Nanobody design against a mormyrid galectin

This site poses a problem of mixed chemistry: acidic and basic side chains lie close together, interspersed with polar loops and a few hydrophobic groups, so a binder has to accommodate charges of both signs while burying what it can. The target was a galectin from the fish family Mormyridae, possibly a single domain of the protein, and the binder was a 115-residue nanobody. All structures and binding effects described here were computed, and none was measured.

Target sequence: MNLTMTGMPLKATKQLKITAIPNLDARRFMISVGHQENATALIFDVRFNHQGDLRVIILNSLRNGSYSTEKREKHFLFQEAKEFEITITFNREEFHVKIPDDYPVSFPNCFGDDQYSFIQVFGDINIKSFNIE

Starting nanobody: QVQLQESGGGLVQPGGSLRLSCAASGSDVSSFDVGWYRQPPGKQREWVATIRVRDNLKYADSVKGRFAISRDNAKNTVYLQMNDLKPEDTAVYYCNAERFFKESWGQGTQVTVSS

Computed backbone of the complex, before any changes:
Amino acid sequence: MNLTMTGMPLKATKQLKITAIPNLDARRFMISVGHQENATALIFDVRFNHQGDLRVIILNSLRNGSYSTEKREKHFLFQEAKEFEITITFNREEFHVKIPDDYPVSFPNCFGDDQYSFIQVFGDINIKSFNIE
Amino acid sequence: QVQLQESGGGLVQPGGSLRLSCAASGSDVSSFDVGWYRQPPGKQREWVATIRVRDNLKYADSVKGRFAISRDNAKNTVYLQMNDLKPEDTAVYYCNAERFFKESWGQGTQVTVSS
Repeated sequence: MNLTMTGMPLKATKQLKITAIPNLDARRFMISVGHQENATALIFDVRFNHQGDLRVIILNSLRNGSYSTEKREKHFLFQEAKEFEITITFNREEFHVKIPDDYPVSFPNCFGDDQYSFIQVFGDINIKSFNIE
Repeated sequence: QVQLQESGGGLVQPGGSLRLSCAASGSDVSSFDVGWYRQPPGKQREWVATIRVRDNLKYADSVKGRFAISRDNAKNTVYLQMNDLKPEDTAVYYCNAERFFKESWGQGTQVTVSS
């Protein structure tokens, strides 16, 4: 699955809600929020089994083509073939991501912006809904 | 966009060594996470090793201590040095480059470890 949204900004006053189902053989999926492909404020990289990473979430940012320092979150309640919902909100200081089962994960908003218009979803999932509300 | 071409495969006896090369064109290889994967006969492709843009080297448990991944930026090439080869290392080896969550693959090179 590869979904890219441009032209509809995610503002700090809104929520991004994604519901999806991981493939039965899912290895990895990613959600990113930023300005463009090489300027991403939030990378939310969910790894079931990818490049030696097993059932871990990796958070990062990408500025001018350079990755920052990873934050690794081991609280992992995603299941292959089981529908999930993720909610992403943010302010100028932090992103807040609710993962199954409403477990909160935070990551610094190092760009410090209050809106982002480049959103990607990539990987081994089938998207059921994608809403900015 | 990056194009990848593997080379260096062949037939080798158990305990032998080979060095695989992944030559990149179209972009600098240093801007990618570059990995080696292999597909043994009748099995699914499996991860072997990765050299990341910012992080250290990573290896699958089955090859740690025997294989070494490296990068030569001047030649725009990533290498996989394979030592102490075993029959279970027999596979088609593929180079993979990942940047911005997009992957490029080479066409593969055959490695056969046999008496």

Numbering is sequential along each chain and follows no antibody scheme. Replacements were always in the nanobody, and each variant was made from and compared with the template, the best design up to that point.

In the starting model, framework W47 lay against target Q51 and G52. In CDR2, R52 and K58 formed salt bridges with target E70 and D53 respectively, despite nearby target arginines, and R54 hydrogen-bonded to the target Y67 backbone. In CDR3, E98 paired with target R28 and K102 with target E37, while F100 and F101 supplied nonpolar contact.

R54M/F100T left predicted binding about the same, and the template was kept. M54 lost the arginine's bond to the target Y67 backbone and found no lasting partner. T100 gave up the phenylalanine's contacts with target E37, L62 and G65 but made hydrogen bonds to target Y67, one through its backbone. The losses and gains may have offset each other.

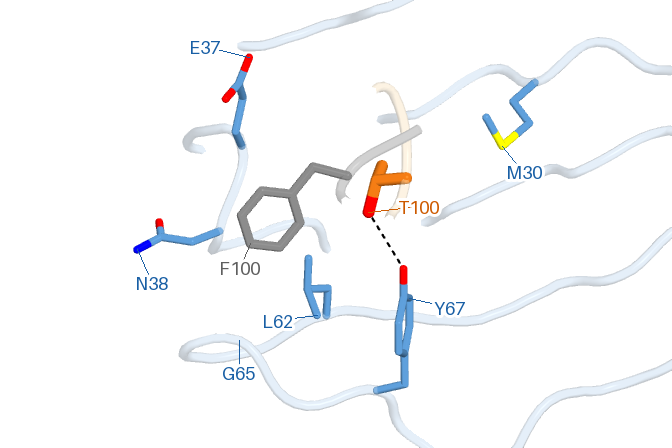
F100T near target E37, L62, G65 and Y67; in close-ups the old side chain is gray, the new one orange and the target's residues blue. Here and below, any dashes link polar atoms that lie close in one sampled model; the text counts only contacts that most of the models share.

R54F/F100H also performed much like the template in silico and was not adopted. F54 rested against target Y67 in place of the hydrogen bond. H100 contacted target T40, I43 and L62 and bonded to Y67 through its backbone. Neither original side chain appeared indispensable.

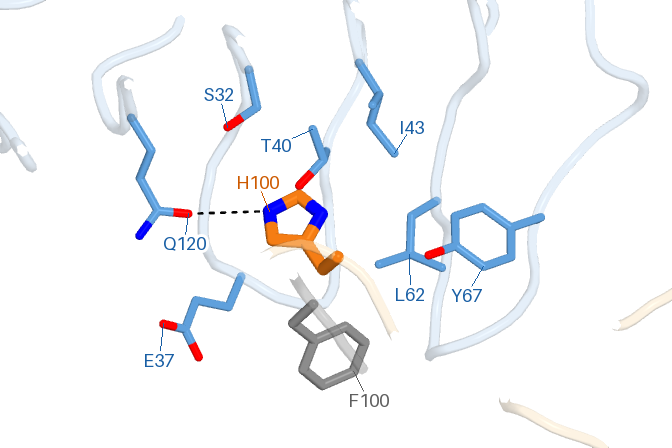
F100H with target T40, I43, L62 and Y67.

F101G made the modelled interaction stronger and became the template. The phenylalanine had lain against R28, M30 and I43 on the target's strands. Glycine instead formed a backbone hydrogen bond to target R28, and nanobody E98 gained a bond to target Q51. Removing the ring probably let CDR3 settle into polar contacts worth more than the lost packing.

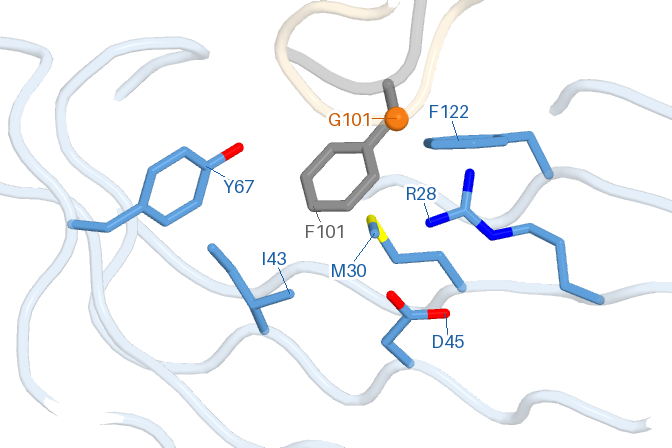
F101G with target R28, M30 and I43.

With R52S/E98Y, computed binding went down sharply, and the variant was dropped. In the template, R52 paired with target E70, while E98 paired with target R28 and hydrogen-bonded to H50 and Q51. Removing both charges plausibly took away two anchors, but the variant could not be placed reliably on the target, so its contacts are unknown.

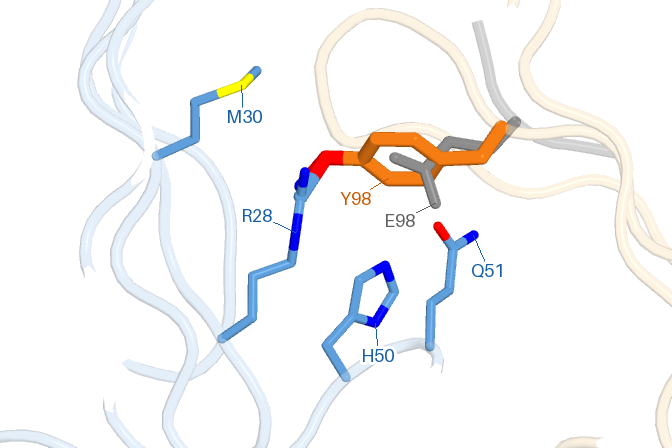
E98Y with target R28, M30, H50 and Q51.

R54Y/G101D gave much weaker predicted binding and was set aside. Y54 only grazed target N60 and S68, losing the bond to Y67. D101 hydrogen-bonded to target N2 and touched F122, but the backbone bond to target R28 was gone. A carboxylate may sit poorly beside an aromatic ring, although its effect could not be separated from the tyrosine's.

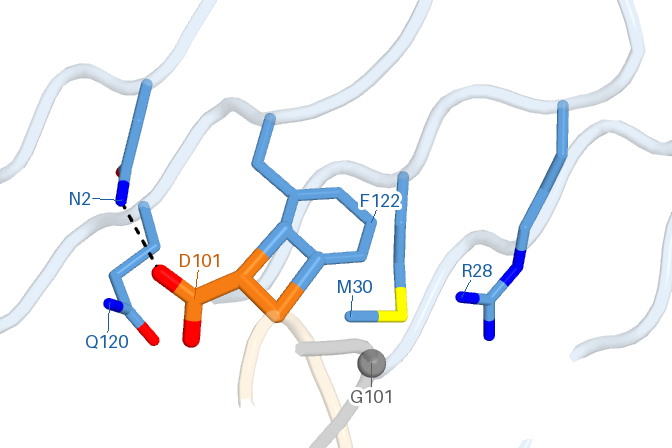
G101D with target N2, R28, M30 and F122.

S31R made no appreciable difference to computed binding, so the template stayed. Neither serine nor arginine at this CDR1 position held a steady contact with the target. Nanobody F100 gained a backbone bond to target Y67, without evident benefit.

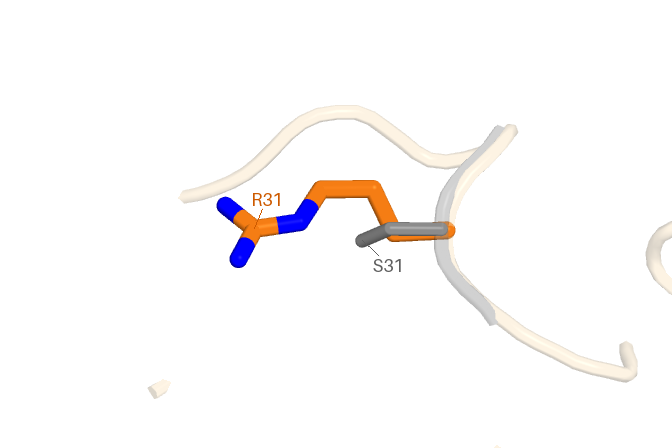
S31R, with no target residue close enough to be drawn.

R52F/G101N underperformed in silico and was not kept. F52 leaned on target Q51 but could not replace the salt bridge to E70. N101 traded the backbone bond to target R28 for contact with Q120 and F122, and nanobody K102 lost its bridge to target E37. The new packing apparently did not cover these polar losses.

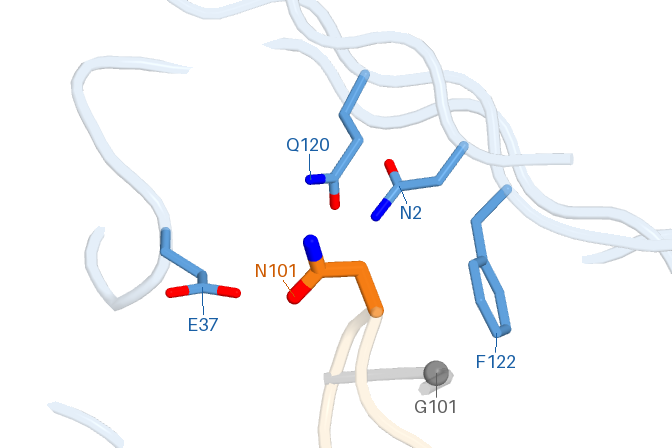
G101N with target E37, Q120 and F122, the old binder laid onto the new pose.

G101A weakened the modelled interaction, and glycine was retained. Alanine touched target M30 and F122 but lost the backbone bond to R28. That one methyl group was enough suggests that, in this template, the loop needed glycine's small size or conformational freedom.

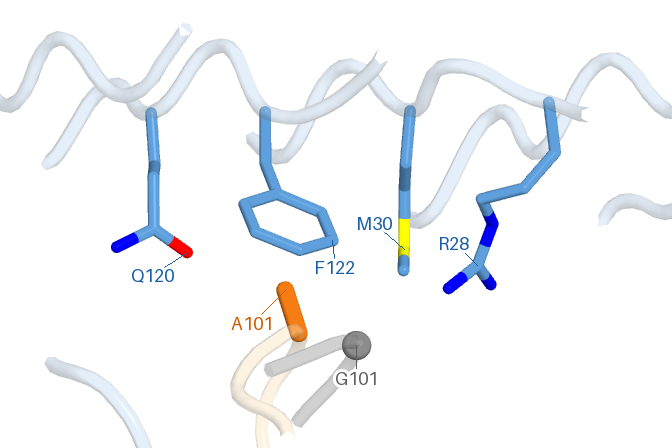
G101A with target R28, M30 and F122.

For R54H/K102N, predicted binding was weaker, and the template stood. H54 had no steady partner, N102 reduced the salt bridge with target E37 to a hydrogen bond, and nanobody G101 lost its bond to target R28. Since earlier variants had tolerated losing R54, the CDR3 changes were the likelier cause, though this was not isolated.

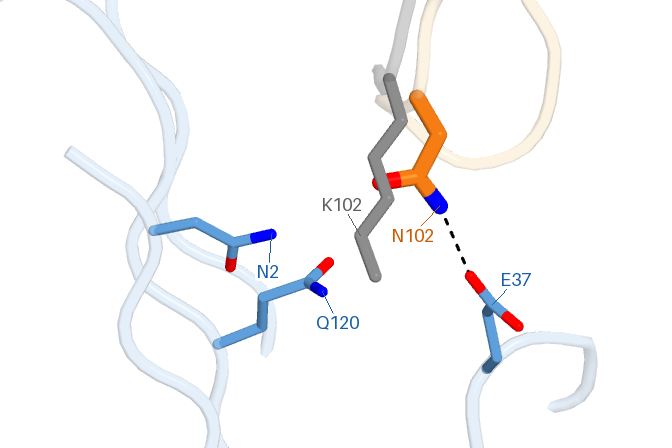
K102N with target N2, E37 and Q120.

R52Q/F100K lowered computed binding substantially and was discarded. Q52 lost the bridge to target E70 and merely brushed Q51. Of the target residues F100 had contacted, E37, N38 and L62, K100 kept only E37, without forming a salt bridge. The links from G101 to target R28 and from K102 to target E37 also vanished, so both CDR2 and CDR3 seemed disturbed.

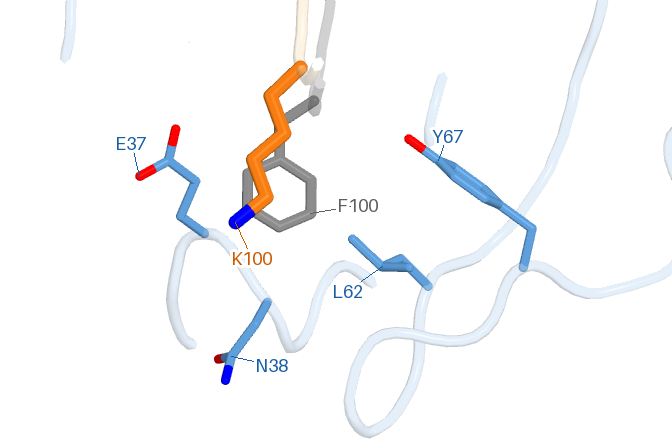
F100K with target E37, N38, L62 and Y67.

G101R underperformed the template by a wide margin in silico and was not carried forward. Arginine reached target M30 and F122 and hydrogen-bonded to Q120, but the backbone bond to target R28 disappeared, as did the bond from E98 to target Q51. Its bulk may have displaced the loop, and its charge may have been unwelcome near target R28.

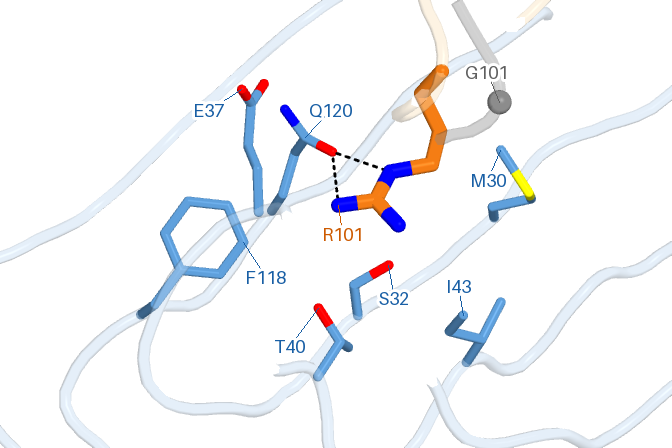
G101R with target M30, E37 and Q120.

With R99I/F100A, the modelled interaction got much stronger, and this variant became the template. R99 had held no steady contact, whereas I99 nestled against target L62 and Y67, a suitable surface for a branched hydrocarbon. A100 gave up the ring's contacts with target E37, N38 and L62 and made a backbone bond to Y67. Nanobody V53 also met target Y67, and framework Y37 bonded to target Q51, while G101 lost its bond to target R28 and K58 its bond to the target Q51 backbone. Shrinking position 100 may have made room for the isoleucine, but neither replacement was tested alone.

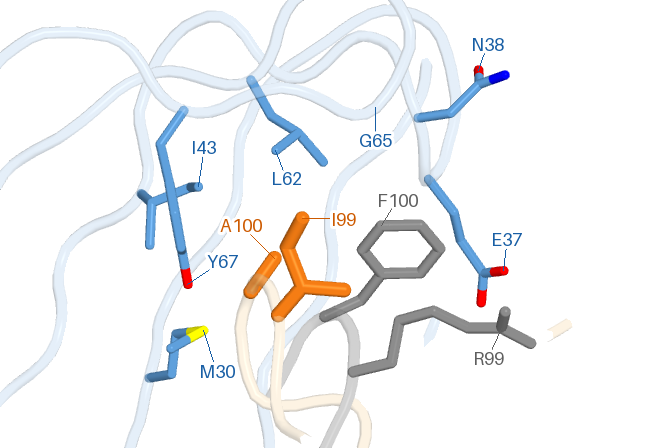
R99I/F100A with target E37, N38, L62 and Y67.

G101V left computed binding essentially level, and the template kept its glycine. G101 now only skimmed the target; valine added contact with target Q120 and F122, while E98 lost its bond to target Q51. With no backbone bond to target R28 left to lose, the position may have become more tolerant.

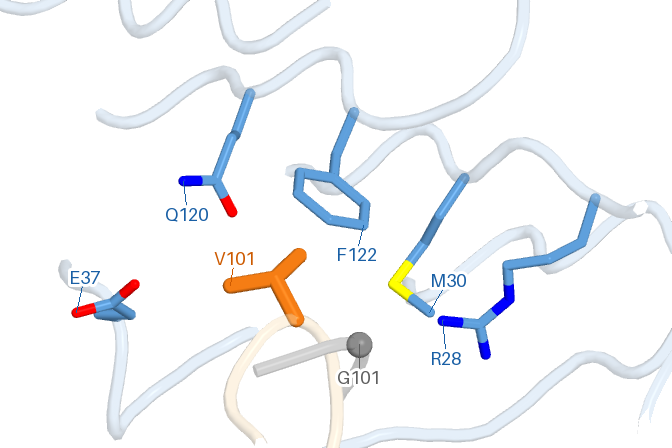
G101V with target R28, Q120 and F122.

Predicted binding was stronger for S31R/K102R, which became the template. S31 had only glanced off target Y67, but R31 lay against target G65 and hydrogen-bonded to its backbone. R102 stayed in contact with target E37, though without the lysine's salt bridge. S31R had been neutral earlier, so either the altered CDR3 brought it within reach or K102R contributed; the pair did not distinguish these explanations.

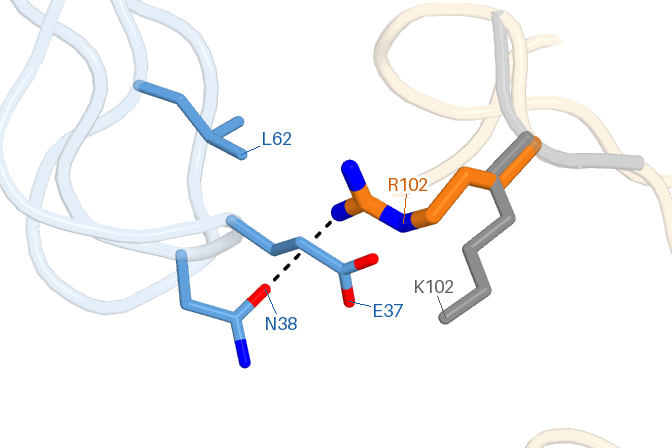
K102R with target E37, N38 and L62.

R52P/R102P made the modelled interaction far weaker and was not adopted. R52 had been bridging target D53 and E70, and R102 had touched target E37; neither proline kept a steady contact. Nanobody E98 also lost a salt bridge to target R47. Besides removing charge, proline restricts the backbone and may have distorted either loop.

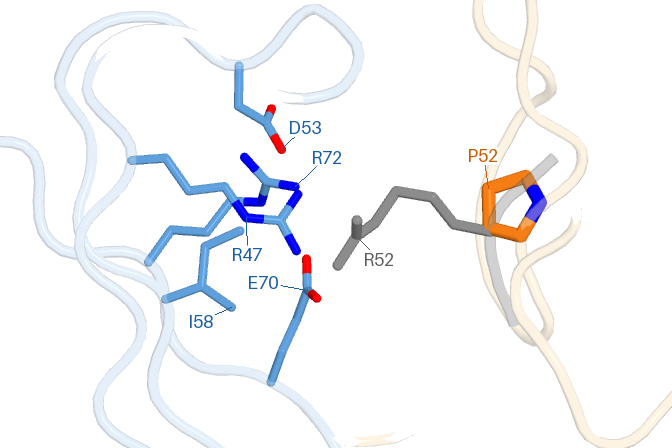
R52P with target R47, D53, E70 and R72.

The best design overall was S31R/R99I/F100A/F101G/K102R. Its predicted binding was much stronger than that of the starting nanobody, and its interface was modelled with confidence.

Final nanobody: QVQLQESGGGLVQPGGSLRLSCAASGSDVSRFDVGWYRQPPGKQREWVATIRVRDNLKYADSVKGRFAISRDNAKNTVYLQMNDLKPEDTAVYYCNAEIAGRESWGQGTQVTVSS

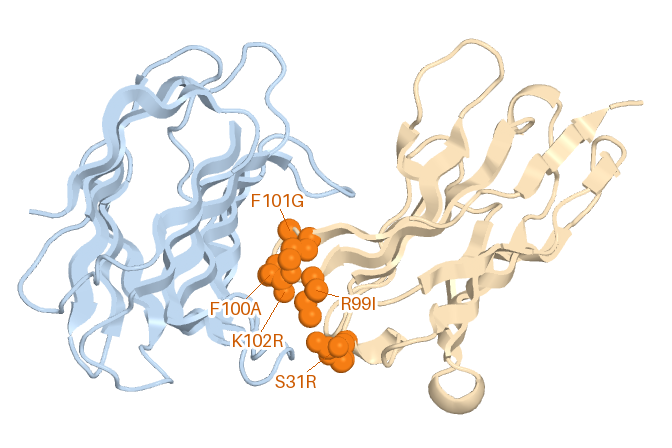
The final complex, with the target pale blue, the nanobody pale orange and the side chains that differ from the start as orange spheres.

The predictions favored a charged core: R52 facing target D53 and E70, K58 facing target D53, and E98 engaging target R28, R47, H50 and Q51. Every variant that replaced R52 or E98 had weaker computed binding, although each carried a second replacement. Around this core, they favored a hydrophobic residue at 99 against target L62 and Y67, paired with a small one at 100, while V53 met target Y67 and framework Y37 and W47 met the target's Q51 loop. Arginines at 31 and 102, beside target G65 and E37, helped as a pair. Position 54 showed no clear preference.

At 101 the predictions favored glycine, with valine tolerated once positions 99 and 100 had changed. They argued against large or charged side chains there, against stripping the core of its charges, and against the proline pair at 52 and 102. Extra contact with target F122 never came with better predicted binding.